Our target was a sigma-70 family RNA polymerase sigma factor from Microbacteriaceae, one of the proteins that direct bacterial RNA polymerase to promoters. The site in question was a mostly helical surface, with hydrophobic side chains lying among charged ones.

Here is the target's sequence: MIGNEPAMDALMRVDTDVETFIRLIADEVLAYFARRVTPHEDAADCLSETLLVLWRRRDNLPQADAERRAWSFGVAHNVLAAHRRNGVRRLALTGRLRDELRVWPIAPESSDDAAITALASLSARDQELVTLVVWEGLSIAEAGSIIGIRPEAARARYSRARRNLRTRLSRDIRS

And here is the 71-residue minibinder we started from: MSDEEKIKYMKEGMNILIRLFVESDISDEEVVRVTKELTRKLIRLLSDPDGTEEEVEELLEEMREVVEENR

All the structures and binding effects we'll discuss were computed, and none was measured. At the outset, the binder could not be placed on the target with any confidence. A script chose the mutations, and each variant was made from and compared with the best design so far, which I'll call the reference.

## Val22 to Ala

Val22 to Ala, in the binder's first helix, likely made it a looser binder than the reference. Alanine has less hydrophobic surface to offer, but neither design had a reliable placement, so contacts could not explain the result. The starting design remained the reference.

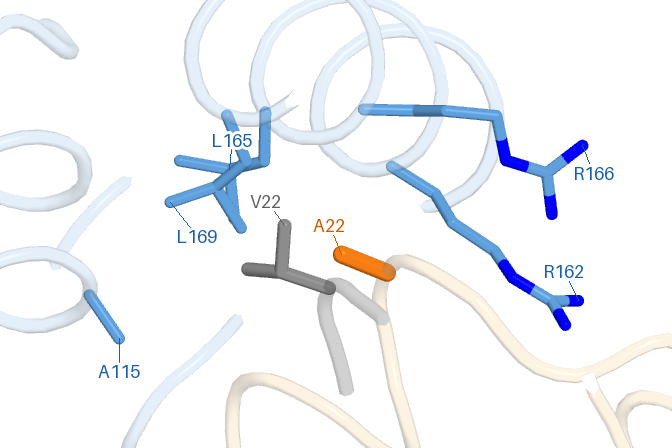
Val22 to Ala near target Leu165, Arg166 and Leu169, with the old side chain in gray, the new one in orange and target residues in blue. Throughout, dashed lines are the polar contacts of just the one model drawn; the discussion ignores those that don't recur across predictions.

## Asn15 to Asp

There was reason to expect that Asn15 to Asp, also in the first helix, made binding weaker. It put a negative charge on a side chain of nearly the same shape. With both placements uncertain, I can't point to a responsible contact. The mutation was dropped.

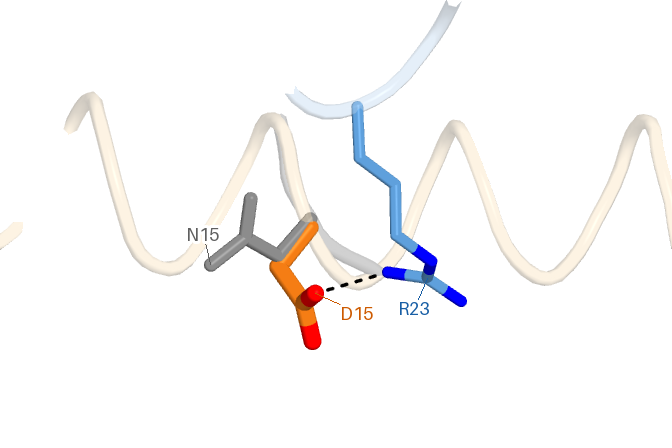
Asn15 to Asp with target Arg23, the old binder laid onto the new pose.

## Ile43 to Val

The binder bearing Ile43 to Val, in the second helix, was predicted to stick about as well as the reference. Trimming one carbon left the binding mode unresolved, and the reference stood.

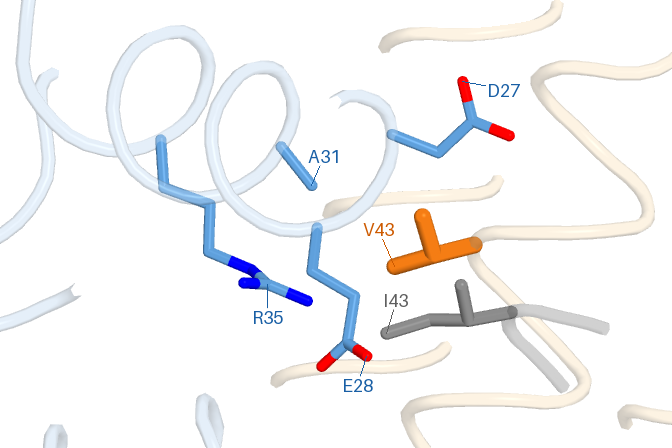
Ile43 to Val beside target Asp27, Glu28, Ala31 and Arg35.

## Phe21 to Tyr

Phe21 to Tyr, in the first helix, appeared beneficial to predicted binding. Now the binder settled into a definite position. The new ring lay against target Val130, Val134, Tyr158, Arg162 and Leu165, its hydroxyl hydrogen-bonded to the target backbone at Tyr158 and Arg162, and its own backbone bonded to Arg162.

Tyrosine differs from phenylalanine only by that hydroxyl, which plausibly gave a hydrophobic ring a directional anchor. This variant became the reference.

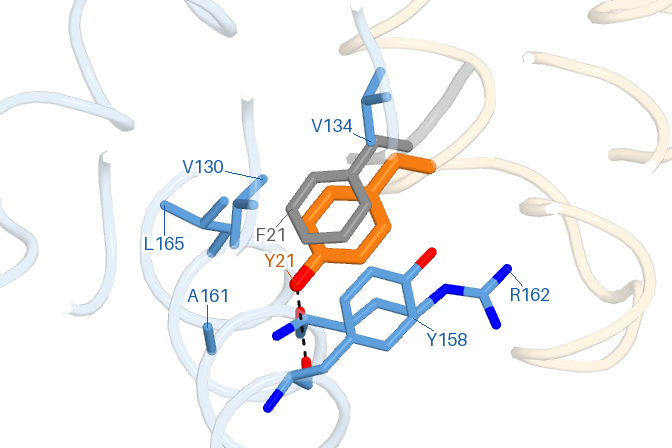
Phe21 to Tyr among target Val130, Val134, Tyr158, Arg162 and Leu165.

## Val32 to Ile

With Val32 to Ile in the second helix, predicted binding went down. Both side chains touched target Val133 and Ile140, but a turn away, binder Asp28 lost its packing against target Ser159. Perhaps the extra carbon nudged the helix out of a close fit. Valine stayed.

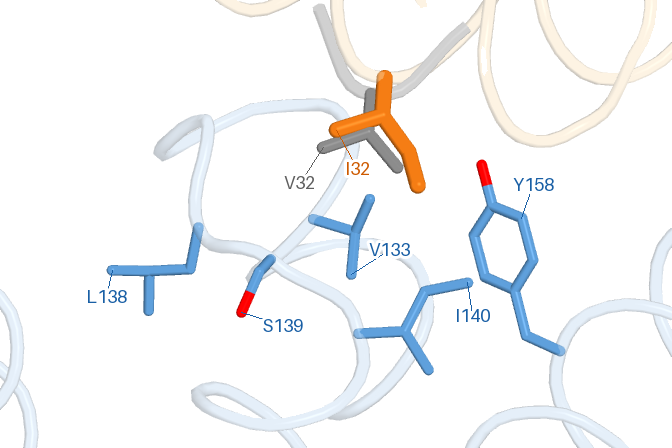
Val32 to Ile near target Val133, Ile140 and Tyr158.

## Val22 to Gln

Val22 to Gln likely made for a far looser binder. In the reference, this valine nestled against target Leu165, Arg166 and Leu169, with a backbone hydrogen bond to Arg166. With glutamine, the placement became uncertain. Alanine had also fared worse, which suggests that this patch needed a nonpolar side chain of sufficient size. The mutation was discarded.

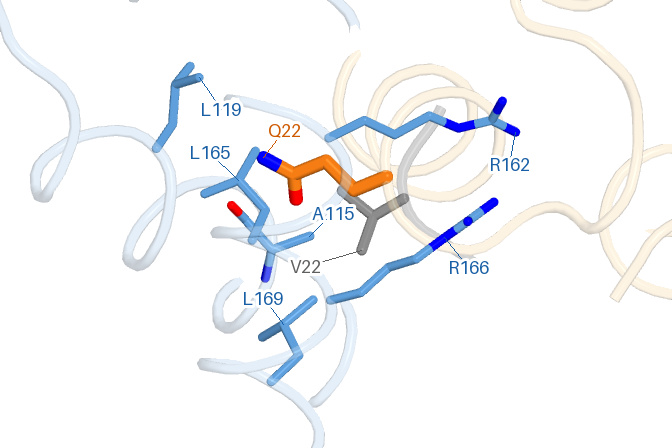
Val22 to Gln, laid onto the reference pose, near target Leu165, Arg166 and Leu169.

## Thr35 to Gly and Arg40 to Gln

There was reason to expect much weaker binding from Thr35 to Gly with Arg40 to Gln, both in the second helix. Thr35 had rested on target Val134, while Arg40 sat near the like charge of target Arg69. The variant had no dependable pose. Glutamine might have eased repulsion, whereas glycine removes a side chain and tends to destabilize helices, but the effects could not be separated. Neither mutation was kept.

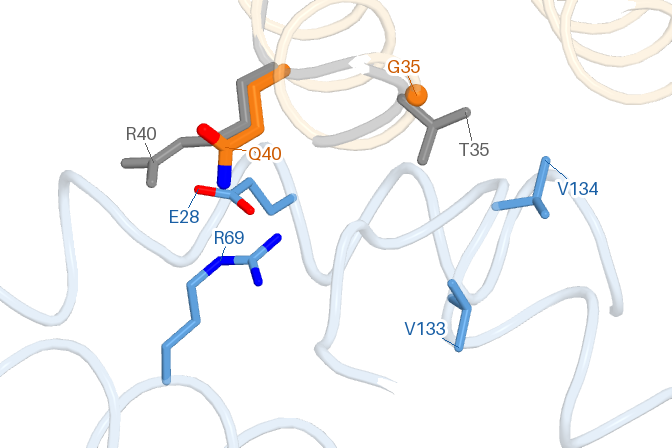
Thr35 to Gly and Arg40 to Gln, laid onto the reference pose, with target Glu28, Arg69, Val133 and Val134.

## Ile26 to Asp

The binder bearing Ile26 to Asp, in the loop between its helices, was predicted to stick far worse. Isoleucine's backbone had hydrogen-bonded to target Arg162, and you might expect an acid to suit that neighbor. Yet the binding mode lost its definition, possibly because the loop needed a hydrophobic residue to hold its shape. The reference was unchanged.

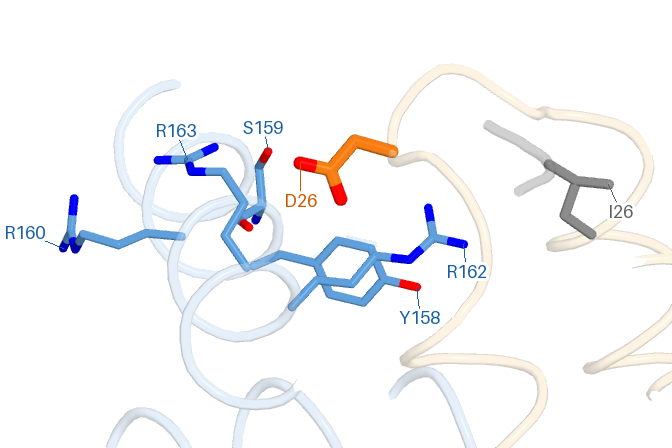
Ile26 to Asp, laid onto the reference pose, near target Ser159, Arg162 and Arg163.

## Met10 to Leu

Met10 to Leu, in the first helix, appeared to benefit modelled binding. Both residues leaned on target Ala31 and Arg35, so the contacts did not explain the gain. Leucine is less flexible and may have been easier to hold in place. It was carried forward alongside Tyr21.

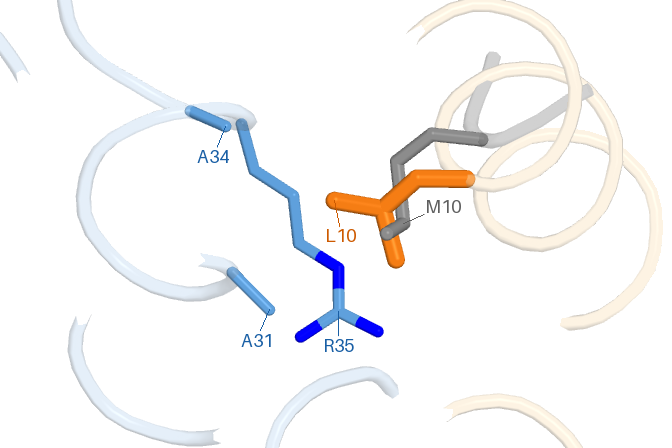
Met10 to Leu beside target Ala31, Ala34 and Arg35.

## Tyr21 to Met

With Tyr21 to Met on the binder, predicted binding fell sharply. Tyrosine had bridged target Val130 and Val134 on one helix and Tyr158, Arg162 and Leu165 on another, whereas this variant could not be reliably placed. Methionine is hydrophobic, but it lacks the rigid ring and the hydroxyl that presumably secured that position. Tyrosine stayed.

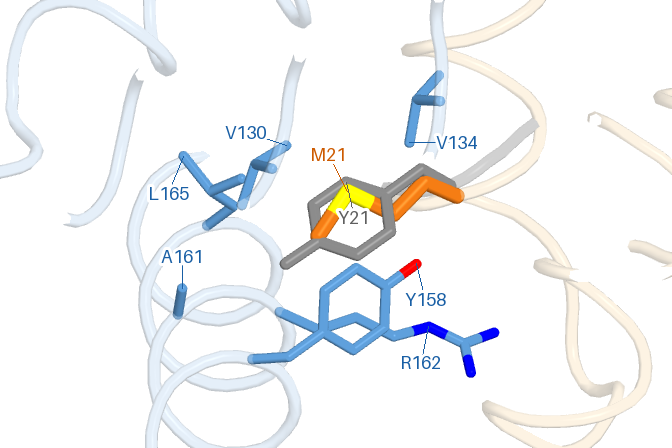
Tyr21 to Met among target Val130, Val134, Tyr158, Arg162 and Leu165.

## Ser24 to Thr

Ser24 to Thr, in the loop, likely loosened the binder's hold. The backbone still bonded to target Arg162 and Arg166, but the side-chain hydrogen bond to Arg162 disappeared. Binder Leu10, Asp28 and Val32 also lost packing against target Arg35, Ser159 and Ile140, respectively. The added methyl may have turned the hydroxyl away and shifted the binder. Serine was retained.

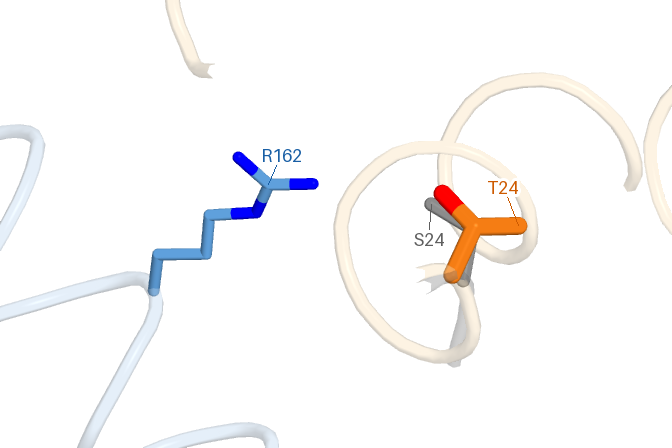
Ser24 to Thr beside target Arg162.

## Asp28 to Ser

There was reason to expect that Asp28 to Ser, early in the second helix, weakened binding greatly. Aspartate had touched target Tyr158, hydrogen-bonded to Ser159 and formed a salt bridge with Arg162. Serine, shorter and uncharged, probably could not do all three, and no clear pose emerged. The mutation was dropped.

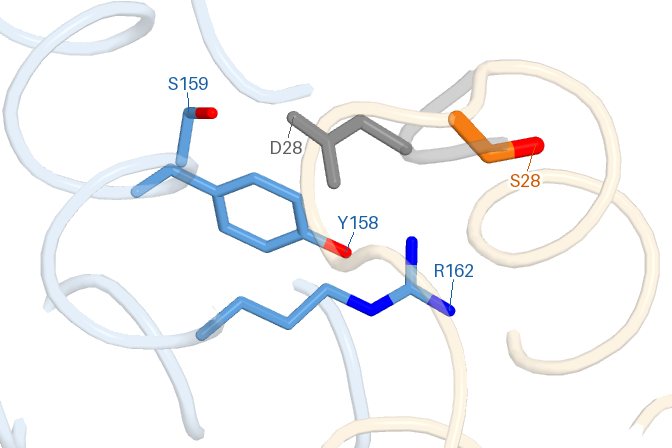
Asp28 to Ser, laid onto the reference pose, with target Tyr158, Ser159 and Arg162.

## Ile26 to Leu

The binder bearing Ile26 to Leu was predicted to stick better than the reference. The loop kept its backbone bond to target Arg162, and some distance away, binder Met14 gained contact with target Ile116. Unlike aspartate, leucine preserved the hydrophobic character here, and its different branching may have adjusted how the helices sat. This became the reference.

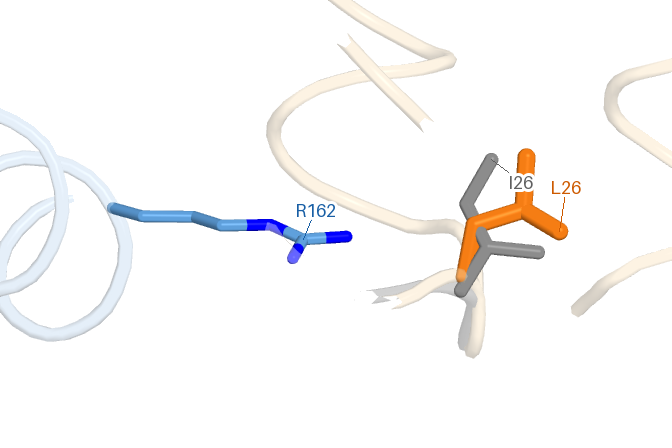
Ile26 to Leu beside target Arg162.

## Val22 to Gln and Ile43 to Trp

Val22 to Gln with Ile43 to Trp appeared highly detrimental to predicted binding. Val22 had covered the patch around target Leu165 and Leu169, and Ile43 had met target Asp27, Glu28 and Ala31. The variant had no trustworthy placement. Glutamine alone had already done similar damage, so we learned little about the bulky tryptophan. Both were discarded.

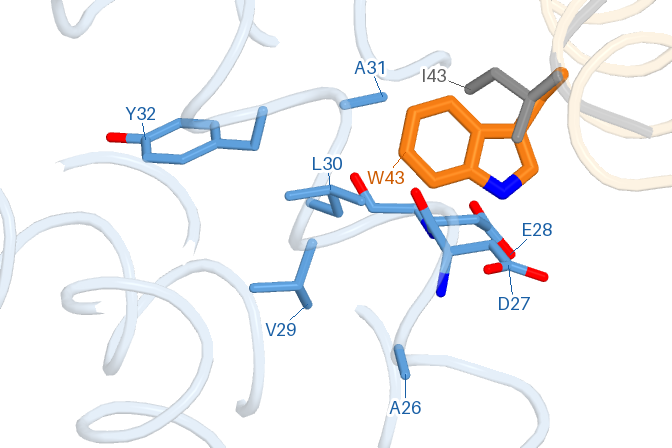
Ile43 to Trp, laid onto the reference pose, near target Asp27, Glu28 and Ala31.

## Asn15 to Asp, revisited

With Asn15 to Asp on the current reference, computed binding went far down. This time we could see that asparagine lay against target Ile116, while aspartate left the pose uncertain. Target Asp112 and Asp113 were nearby, so charge repulsion is a reasonable inference, and it is compatible with the earlier setback. Asparagine stayed.

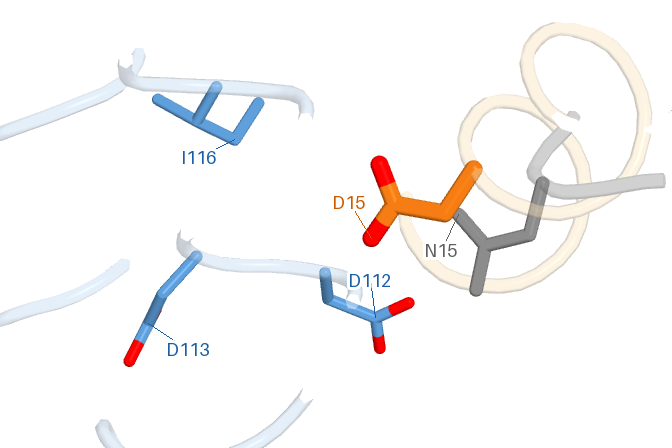
Asn15 to Asp near target Asp112, Asp113 and Ile116.

## Lys11 to Arg and Thr39 to Asn

Lys11 to Arg in the first helix, together with Thr39 to Asn in the second, likely made a far tighter binder. Lysine had no steady partner, and arginine only grazed target Ile106 and Ile116. Asn39 kept threonine's hydrogen bonds to target Arg35 and the backbone of Trp135, but gave up the packing against that tryptophan.

Elsewhere, binder Asn15 gained hydrogen bonds to the target backbone at Ala115 and Ile116, while binder Lys36 came near the like charge of target Arg69. A better-seated first helix could account for the gain, though neither mutation can take the credit alone. Both were carried forward.

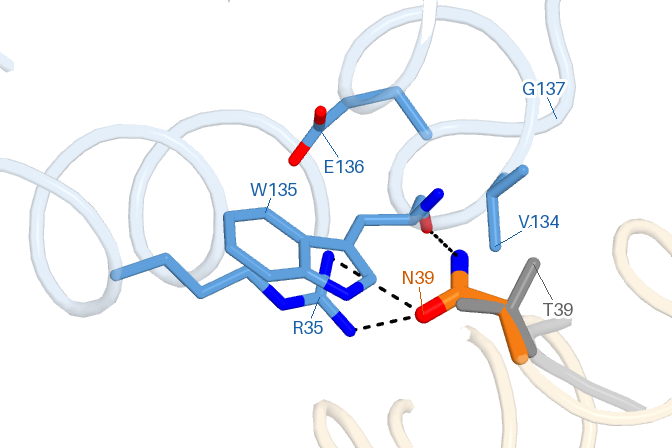
Thr39 to Asn near target Arg35, Trp135 and Glu136.

## Tyr21 to Met and Asp28 to Asn

There was reason to expect weaker binding from Tyr21 to Met with Asp28 to Asn. Methionine kept tyrosine's packing partners but lost the hydroxyl's bonds to the target backbone. Asn28 still bonded to target Ser159 and picked up contact with Ile140, but traded the Arg162 salt bridge for a hydrogen bond.

Notice that the pose survived methionine this time, perhaps because the rest of the interface had improved. Either mutation could have caused the decline, and neither was kept.

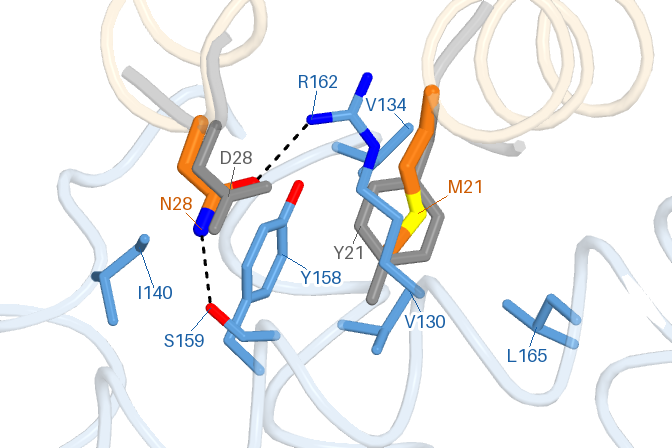
Tyr21 to Met and Asp28 to Asn with target Val134, Ile140, Tyr158, Ser159 and Arg162.

## Val31 to Ile and Asn39 to Phe

The binder bearing Val31 to Ile and Asn39 to Phe, both in the second helix, was predicted to stick far worse. Valine had only brushed target Tyr158 and Arg162, whereas isoleucine pressed against Val134. Phenylalanine lay on target Arg35 and Trp135 but could not hydrogen-bond to them as asparagine had.

Binder Asp28 gained contact with target Ile140, and binder Arg40 met target Arg69 as Lys36 left it. Meanwhile, binder Leu10 lost target Ala31 and Ala34. The new packing apparently did not repay these losses, although the two mutations were not tested apart. The reference stood.

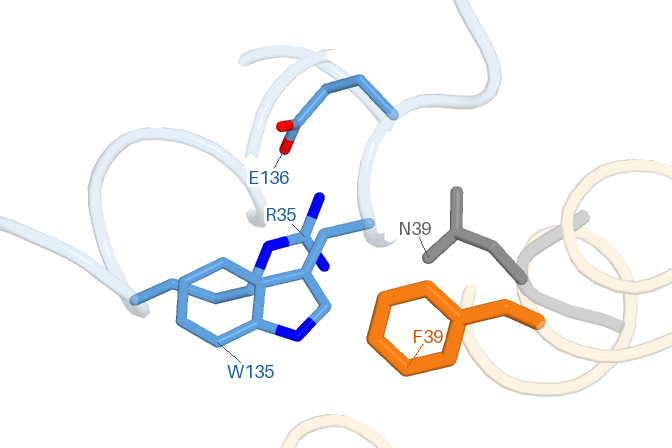
Asn39 to Phe beside target Arg35, Trp135 and Glu136.

## What this target wanted

The best design carried Met10 to Leu, Lys11 to Arg, Phe21 to Tyr, Ile26 to Leu and Thr39 to Asn. It had a confidently modelled interface and was predicted to bind far better than the start.

Here is its sequence: MSDEEKIKYLREGMNILIRLYVESDLSDEEVVRVTKELNRKLIRLLSDPDGTEEEVEELLEEMREVVEENR

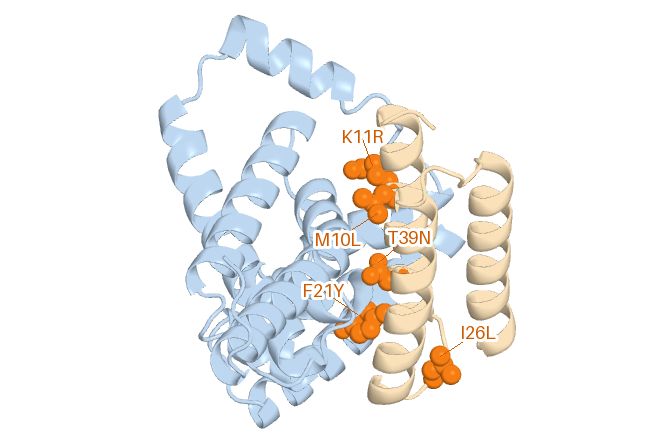
The whole final complex, with the target in pale blue, the binder in pale orange and side chains that differ from the start as orange spheres.

So what did the predictions favor? On the binder's first helix, they favored tyrosine at 21, with its ring between target helices and its hydroxyl reaching their backbone. Beside it they favored valine at 22, against target Leu165 and Leu169, and farther along, leucine at 10 and neutral asparagine at 15. Binder Met14, Leu17 and Ile18 gathered around target Trp135, though no variant tested them.

Around target Arg162, the predictions favored a small hydrogen-bonding serine at binder position 24, a hydrophobic leucine at 26 and a negatively charged aspartate at 28. Along the second helix, they favored compact valine at 32 and a hydrogen-bonding side chain at 39, with the caveat that Asn39 was introduced only together with Arg11.

They argued against acids at binder positions 15 and 26, a smaller or polar residue at 22, serine at 28, extra bulk at 24 or 32, and giving up the tyrosine at 21. Glycine at 35 and aromatic rings at 39 or 43 remained only suspects, because each came with another mutation.